Scientist: The serine of the conserved Asp-Ser-Leu motif stands out here, since acyl carrier proteins carry their phosphopantetheine arm on it. Our target is one from Actinomycetes, possibly a single domain: MSTTETVASTIKAHILAEFLPGTPSEELDNSYDLIDNGVVDSLGLLRLISWVEQRFHVPLDEVELSPDDFRSIDAIGHFVEASTRS

The starting design is a 92-residue minibinder: SNEFLKIFIDAAIELLQFLAEKGNDEAKELEDEFKELLEKFPDDEDAFFELFSWFLEKLEDVIDVEFEDDDEAFDFSRQKKLFKRFQKLEDQ

Computed backbone of the complex, before any changes:
């Protein structure tokens, strides 16, 4: 069972809708660097962190947080899985 | 490292520019004031955290108009929590 796939598809849909409107999902690789390629700027990163916390109930006060955790869809998915495991 | 501090600085400026483009004169004035203060304190992390704490209080006053529109992109209380988390880590 792949919970990472479900989380990743949710994240991808959000990124496409918020940051890349009009881009087909097959044109965005889950490993694509969102920060270096300018898809997510500094305000966008803070908004993305806030959305991830709300959408997936990540306990941000209790987890180690780095900008690199949000660099790609795969990175965000791994961060969510690690942060919500019990 | 100052990676998140740079991100908070850039994000604050972007938000104020967005609000100023919507006609918020207080956001324009705060942007100018914040940039002037940054020029005076570029390399002191402790002074920056105090400056940014002050700045977040001023932002809250400016954002009240936009916050009433149920805009999740501007959920200021969550941004304050994130900043306070970094402030706590430095106090260790």
């Amino acid at each position: 069972m792949s919970t990472t796939e479900t989380v990743a598809s949710t994240i991808k849909a959000h990124i496409l809708a918020e940051f890349l409107p009009g881009t087909p999902s097959e044109e965005l690789d889950n490993s694509y660097d969102l920060i270096d390629n300018g898809v997510v700027d500094s305000l966008g990163l803070l908004r993305l962190i806030s959305w991830v916390e709300q959408r997936f109930h990540v306990p941000l006060d209790e987890v180690e947080l780095s900008p690199d955790d949000f660099r790609s869809i795969d990175a965000i998915g791994h961060f969510v899985e690690a942060s919500t495991r019990s | 490292s100052n990676e998140f501090l740079k991100i908070f600085i850039d994000a604050a400026i972007e938000l104020l520019q967005f609000l100023a483009e919507k006609g918020n004169d207080e956001a324009k004035e705060l942007e100018d004031e914040f940039k002037e203060l940054l020029e005076k304190f570029p390399d002191d992390e402790d002074a920056f955290f105090e400056l940014f704490s002050w700045f977040l209080e001023k932002l809250e006053d400016v954002i009240d108009v936009e916050f009433e529109d149920d805009d999740e992109a501007f959920d200021f209380s969550r941004q304050k929590k994130l900043f306070k988390r970094f402030q706590k880590l430095e106090d260790q």

Colleague: That serine is the target's S42. All the structures and outcomes we discuss are computed predictions, with no experimental check. The starting design has no reliable pose on the target, and each variant is compared with the running best.

Scientist: Up, down, or flat: predicted binding after F4R+D10E in the binder?

Colleague: Down. Both mutations are in helix 1, one replacing an aromatic ring with a charge and the other lengthening an acid. Neither design can be placed with confidence, so no contacts explain the drop. We keep the starting design.

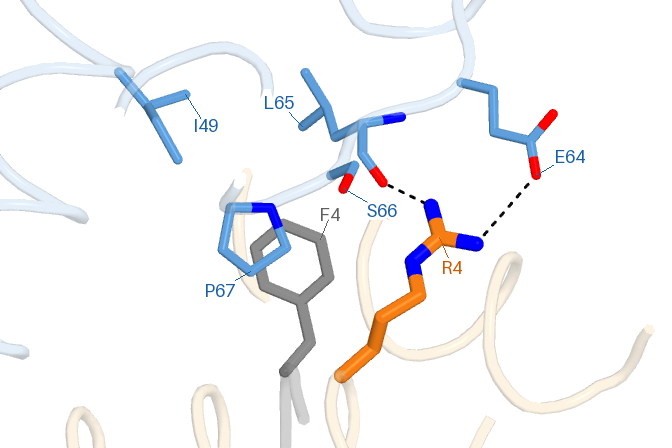
F4R near target I49, L65, S66 and P67, with the old side chain gray, the new one orange and target residues blue. Throughout, dashed lines are the polar contacts of just the one model drawn; the text follows the consensus of the predictions, so the two can differ.

Scientist: Assume R78I were introduced. Is binding predicted to drop?

Colleague: No, it's predicted to rise sharply. A defined pose appears, with I78 in helix 4 resting against the target's L46, R47 and S50. An arginine there would bring positive charge near R47, whereas isoleucine can cover L46 and the hydrocarbon stem of R47, which probably explains the gain. This becomes the running best.

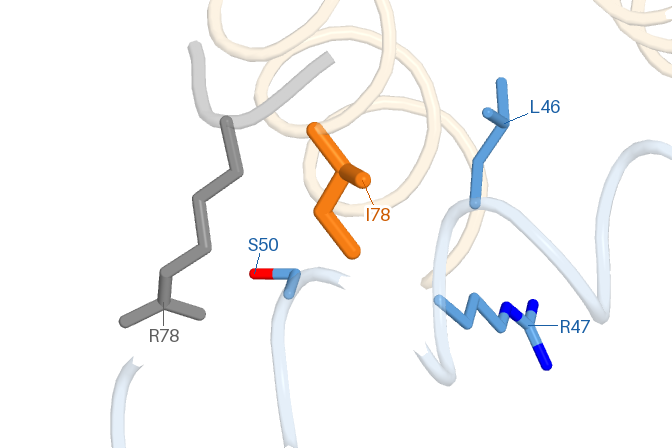
R78I with target L46, R47 and S50, the old binder overlaid on the new pose.

Scientist: Does F4M+I7V+L89K weaken predicted binding?

Colleague: No, it strengthens it. In helix 1, M4 keeps the phenylalanine's contacts with target L65, S66 and P67 but gives up I49. The smaller V7 stays against target S42, L45 and L46, losing P67. In helix 4, L89 only grazed target L60, D61 and V63, while K89 lies along D61 and hydrogen-bonds to the backbone of V63. Lysine plausibly suits that acidic edge, though the credit can't be divided. All three carry forward.

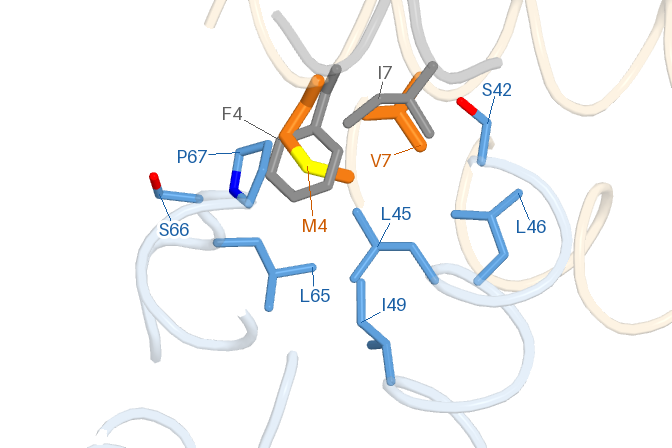
F4M and I7V with target S42, L45, L46, I49, L65, S66 and P67.

Scientist: Tell me whether E14W+K81L+L82K affects how the binder binds the target.

Colleague: It seems to: predicted binding weakens greatly, and the pose becomes uncertain. The binder's E14 was hydrogen-bonded to the backbone of target S42 and L43, K81 formed a salt bridge with target E53, and L82 sat against target L46 and I49. Tryptophan can't accept those hydrogen bonds, leucine can't pair with an acid, and lysine puts charge on a greasy patch. Any of them could be responsible, and none is kept.

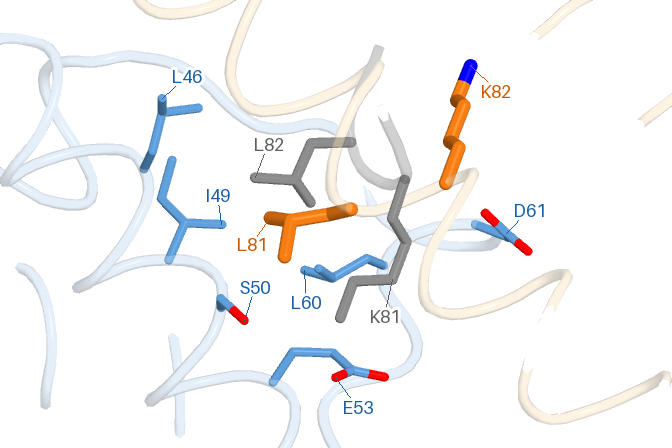
L82K and K81L with target L46, I49, S50 and E53.

Scientist: Up, down, or flat after F8I+L82A?

Colleague: Far down, in the prediction. The binder's F8 and L82 both pressed against target L46, from helices 1 and 4. Their smaller replacements only brush it, position 82 lets go of target I49, and the binder's Q79 loses L46 too. The pair seems to leave that leucine poorly covered, so the running best stands.

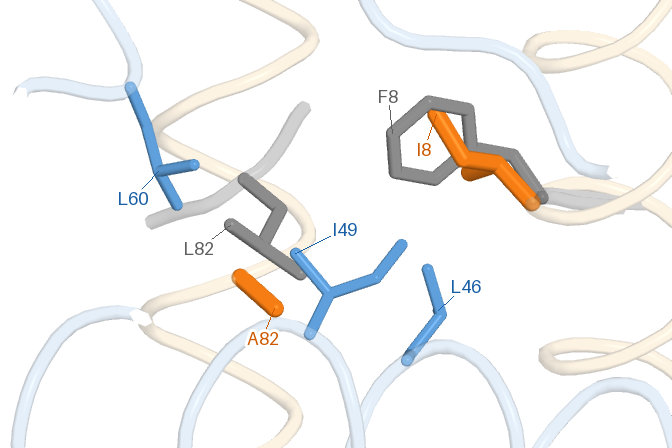
L82A and F8I with target L46, I49 and L60.

Scientist: Suppose we introduce L15A+D75Q+K81L. Is binding expected to drop?

Colleague: Yes, steeply. In helix 4, D75 touched target L43 and formed a salt bridge with target R47, but neutral Q75 merely leans on R47. L81 loses the bridge to target E53, and the binder's I78 slips off target S50. Position 15 only skims target L43 either way. The lost charge pairs are the likeliest cause, and the variant is dropped.

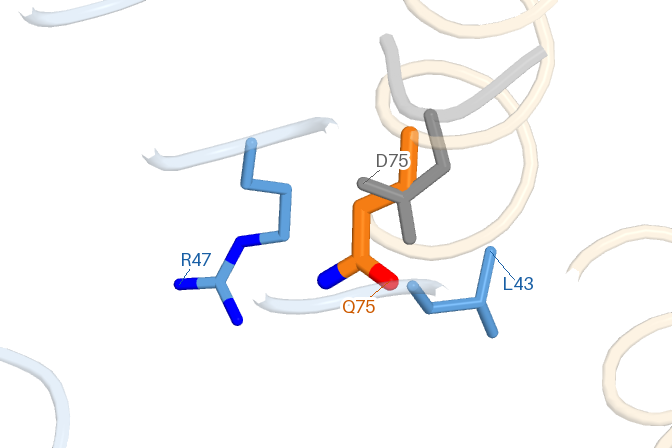
D75Q with target L43 and R47.

Scientist: Does A11G weaken binding?

Colleague: Yes, the predicted loss is large. The methyl group of A11, in helix 1, nestles among target S42, L43 and L46, which glycine hardly reaches. Across in helix 4, D75 loses target L43, and I78 loses target L46 and R47. Glycine probably leaves a gap and may also loosen the helix. Alanine stays.

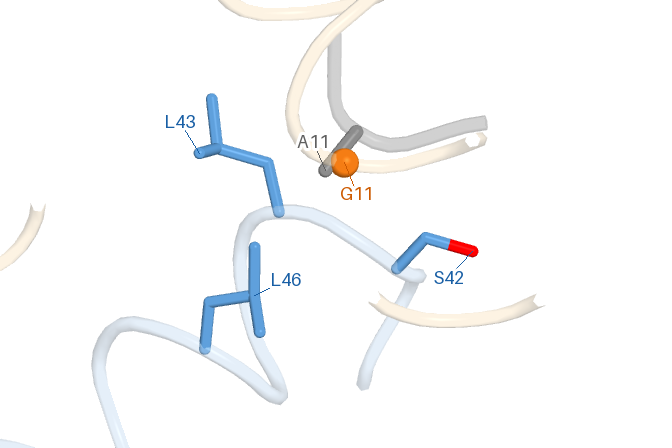
A11G with target S42, L43 and L46.

Scientist: Tell me whether F8K makes a difference.

Colleague: It seems to: modelled binding is far weaker, with no dependable pose. The binder's F8 offered a nonpolar ring to target L46. Burying a lysine there would mean stripping water from its charge, a likely reason for the loss. We keep phenylalanine.

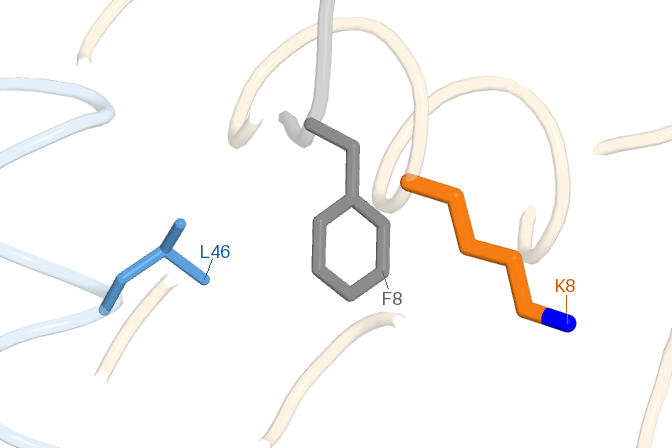
F8K with target L46, the variant overlaid on the earlier design's pose.

Scientist: Up, down, or flat: predicted binding after E3A+N24H+L59F?

Colleague: Up. The binder's E3 touched target P67 but held its negative charge near target D68. Alanine keeps the contact and presumably relieves the repulsion. The binder's L15 also settles against target L43. Position 24, in a loop, and position 59, in helix 3, make no lasting contact with the target before or after, though they could act through the fold. This is the new running best.

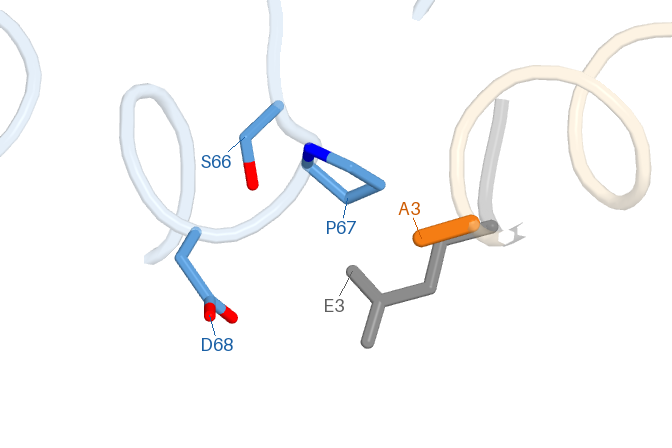
E3A with target S66, P67 and D68.

Scientist: Assume D10K+K88R were introduced. Is binding predicted to drop?

Colleague: Yes, it is. Position 10 only grazes target S42 with either side chain, and position 88 stays clear of the target. The binder's K81 loses a hydrogen bond to target S50, but the contacts offer little explanation. The pair is set aside.

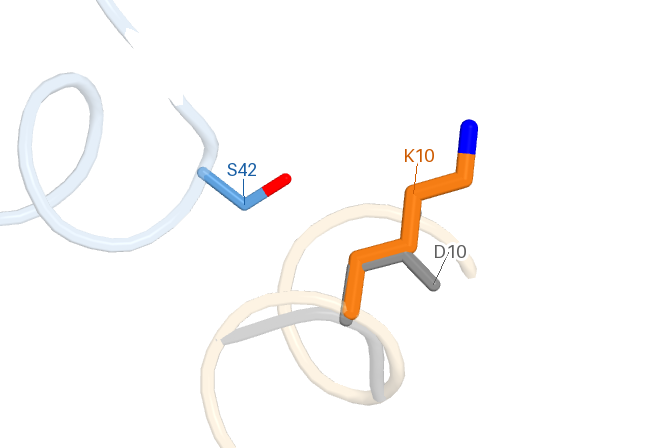
D10K with target S42.

Scientist: Does I78L weaken binding?

Colleague: No, predicted binding looks about the same. Leucine meets target L46, R47 and S50 just as isoleucine does, suggesting that nonpolar bulk matters more than branching. The hydrogen bond from binder K81 to S50 disappears here too, so it seems dispensable. With nothing gained, I78 stays.

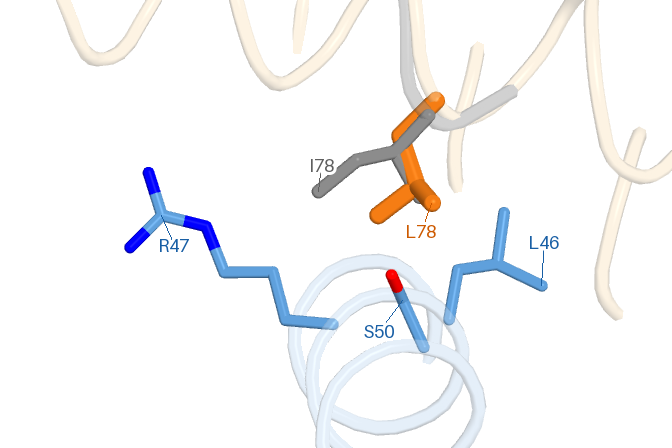
I78L with target L46, R47 and S50.

Scientist: Tell me whether A3L+E14D+D75P affects binding.

Colleague: It seems to: binding is predicted to weaken greatly. L3 still touches target P67. But the shorter D14 loses the backbone hydrogen bonds to target S42 and L43, and P75, while touching target L43, L46 and R47, can't form the salt bridge. The binder's A11 also loses S42 and L46. New contacts appear, including a hydrogen bond from binder D10 to S42, yet they apparently don't compensate. The running best is unchanged.

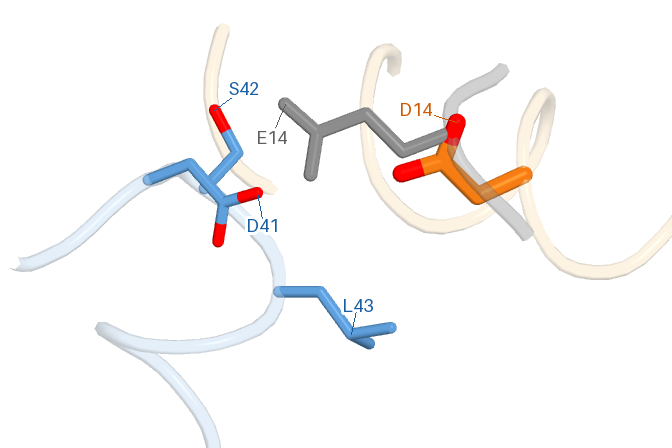
E14D with target D41, S42 and L43.

Scientist: Up, down, or flat after D10K+Q79I?

Colleague: Up, as modelled. In helix 4, Q79 only brushed target L43 and L46, whereas I79 sits firmly against L43, although the binder's L15 loses that contact. K10 still just skims target S42. D10K also appeared in a variant that fared worse, so the nonpolar contact at 79 is the more plausible cause, but it isn't isolated. Both carry forward.

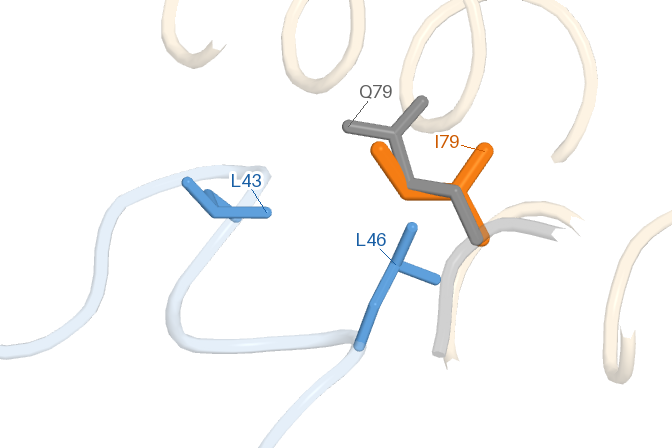
Q79I with target L43 and L46.

Scientist: Suppose we introduce A11L+I78N+K89L. Is binding expected to drop?

Colleague: Yes, sharply, and no trustworthy pose remains. Leucine may crowd the space A11 filled among target S42, L43 and L46. Asparagine puts a polar group where I78 covered L46. And L89 can't make the lysine's hydrogen bonds to the backbone of target L60 and V63. The effects can't be separated, and none of the mutations is kept.

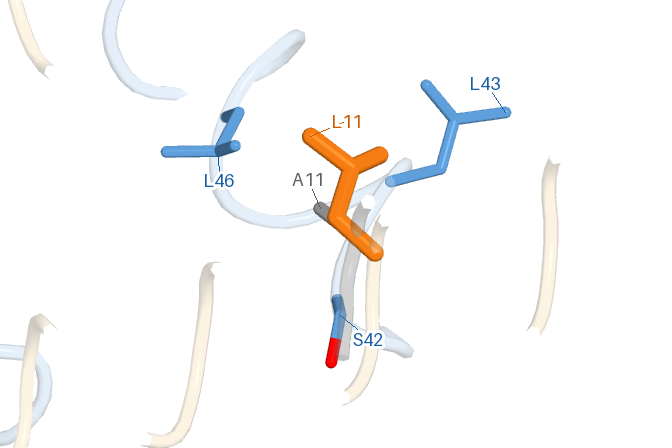
A11L with target S42, L43 and L46.

Scientist: Does F8I alone weaken predicted binding?

Colleague: Yes, greatly. I8 still contacts target L46, but the interface shifts around it. The binder's M4 gains target I49 while L82 loses it, K81 loses its bond to target S50, and R85 trades a salt bridge with target E53 for backbone hydrogen bonds to target L60 and V63. The ring may help hold the two helices in position. F8 stays.

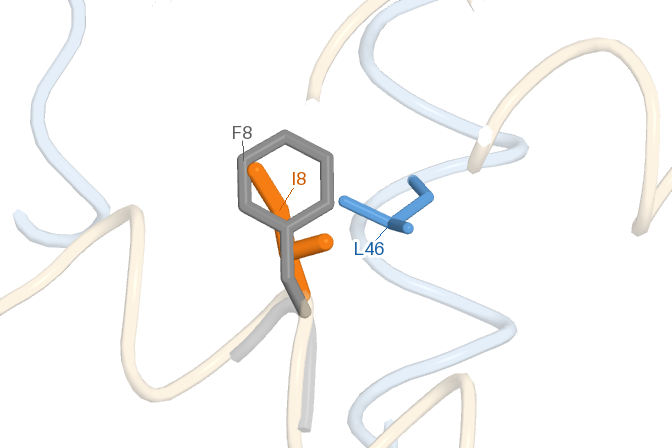
F8I with target L46.

Scientist: Tell me whether F8I+A11G+E45P affects binding.

Colleague: It seems to: predicted binding weakens. I8 only grazes target L46, G11 hardly meets target S42, L43 and L46, and binder position 45, in helix 3, stays off the interface. The binder's E14 and I79 lose target L43, while L15 gains it. The drop is milder than with F8I or A11G alone, which the contacts don't explain. This variant isn't kept.

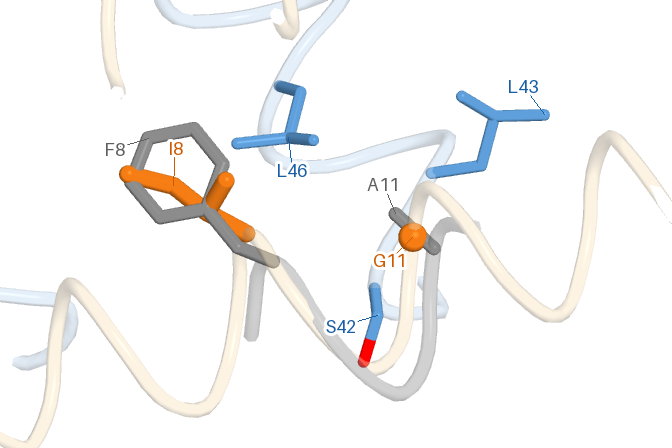
A11G and F8I with target S42, L43 and L46.

Scientist: Which design is best overall?

Colleague: The one carrying E3A+F4M+I7V+D10K+N24H+L59F+R78I+Q79I+L89K. It has a confidently modelled interface and is predicted to bind far better than the start: SNAMLKVFIKAAIELLQFLAEKGHDEAKELEDEFKELLEKFPDDEDAFFELFSWFLEKFEDVIDVEFEDDDEAFDFSIIKKLFKRFQKKEDQ

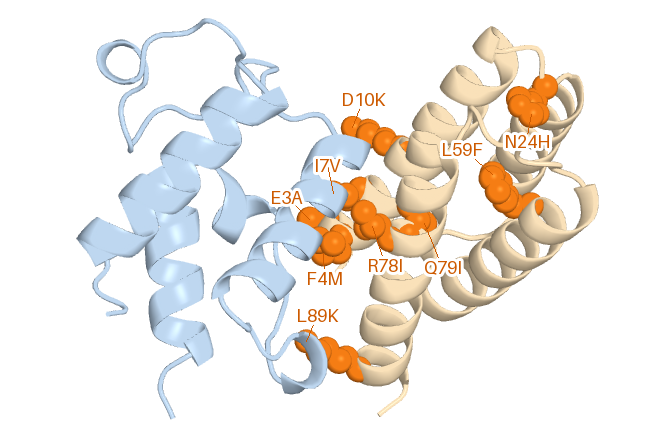
The whole final complex, target pale blue and binder pale orange, with side chains that differ from the start as orange spheres.

Scientist: So what does this target want from a binder?

Colleague: The predictions favor nonpolar cover for target L43, L46 and I49, supplied by helices 1 and 4. The firmest evidence is for isoleucine or leucine at binder position 78, phenylalanine at 8 and alanine at 11. L82 and I79 extend that surface, while M4 and V7 reach toward target P67.

Around the rim, where the evidence comes from combined mutations, they favor an acid at binder position 75 for target R47, positive side chains at 81 and 85 for target E53, and lysine at 89 for the backbone near target D61. Glutamate at 14 reaches the backbone of target L43 and appears worth keeping despite target D41 nearby.

They argue against charge at binder positions 8 and 78, replacing the ring at 8 with isoleucine, and glycine at 11. More tentatively, avoid an acid facing target D68, and avoid giving up the rim's salt bridges for extra nonpolar contact.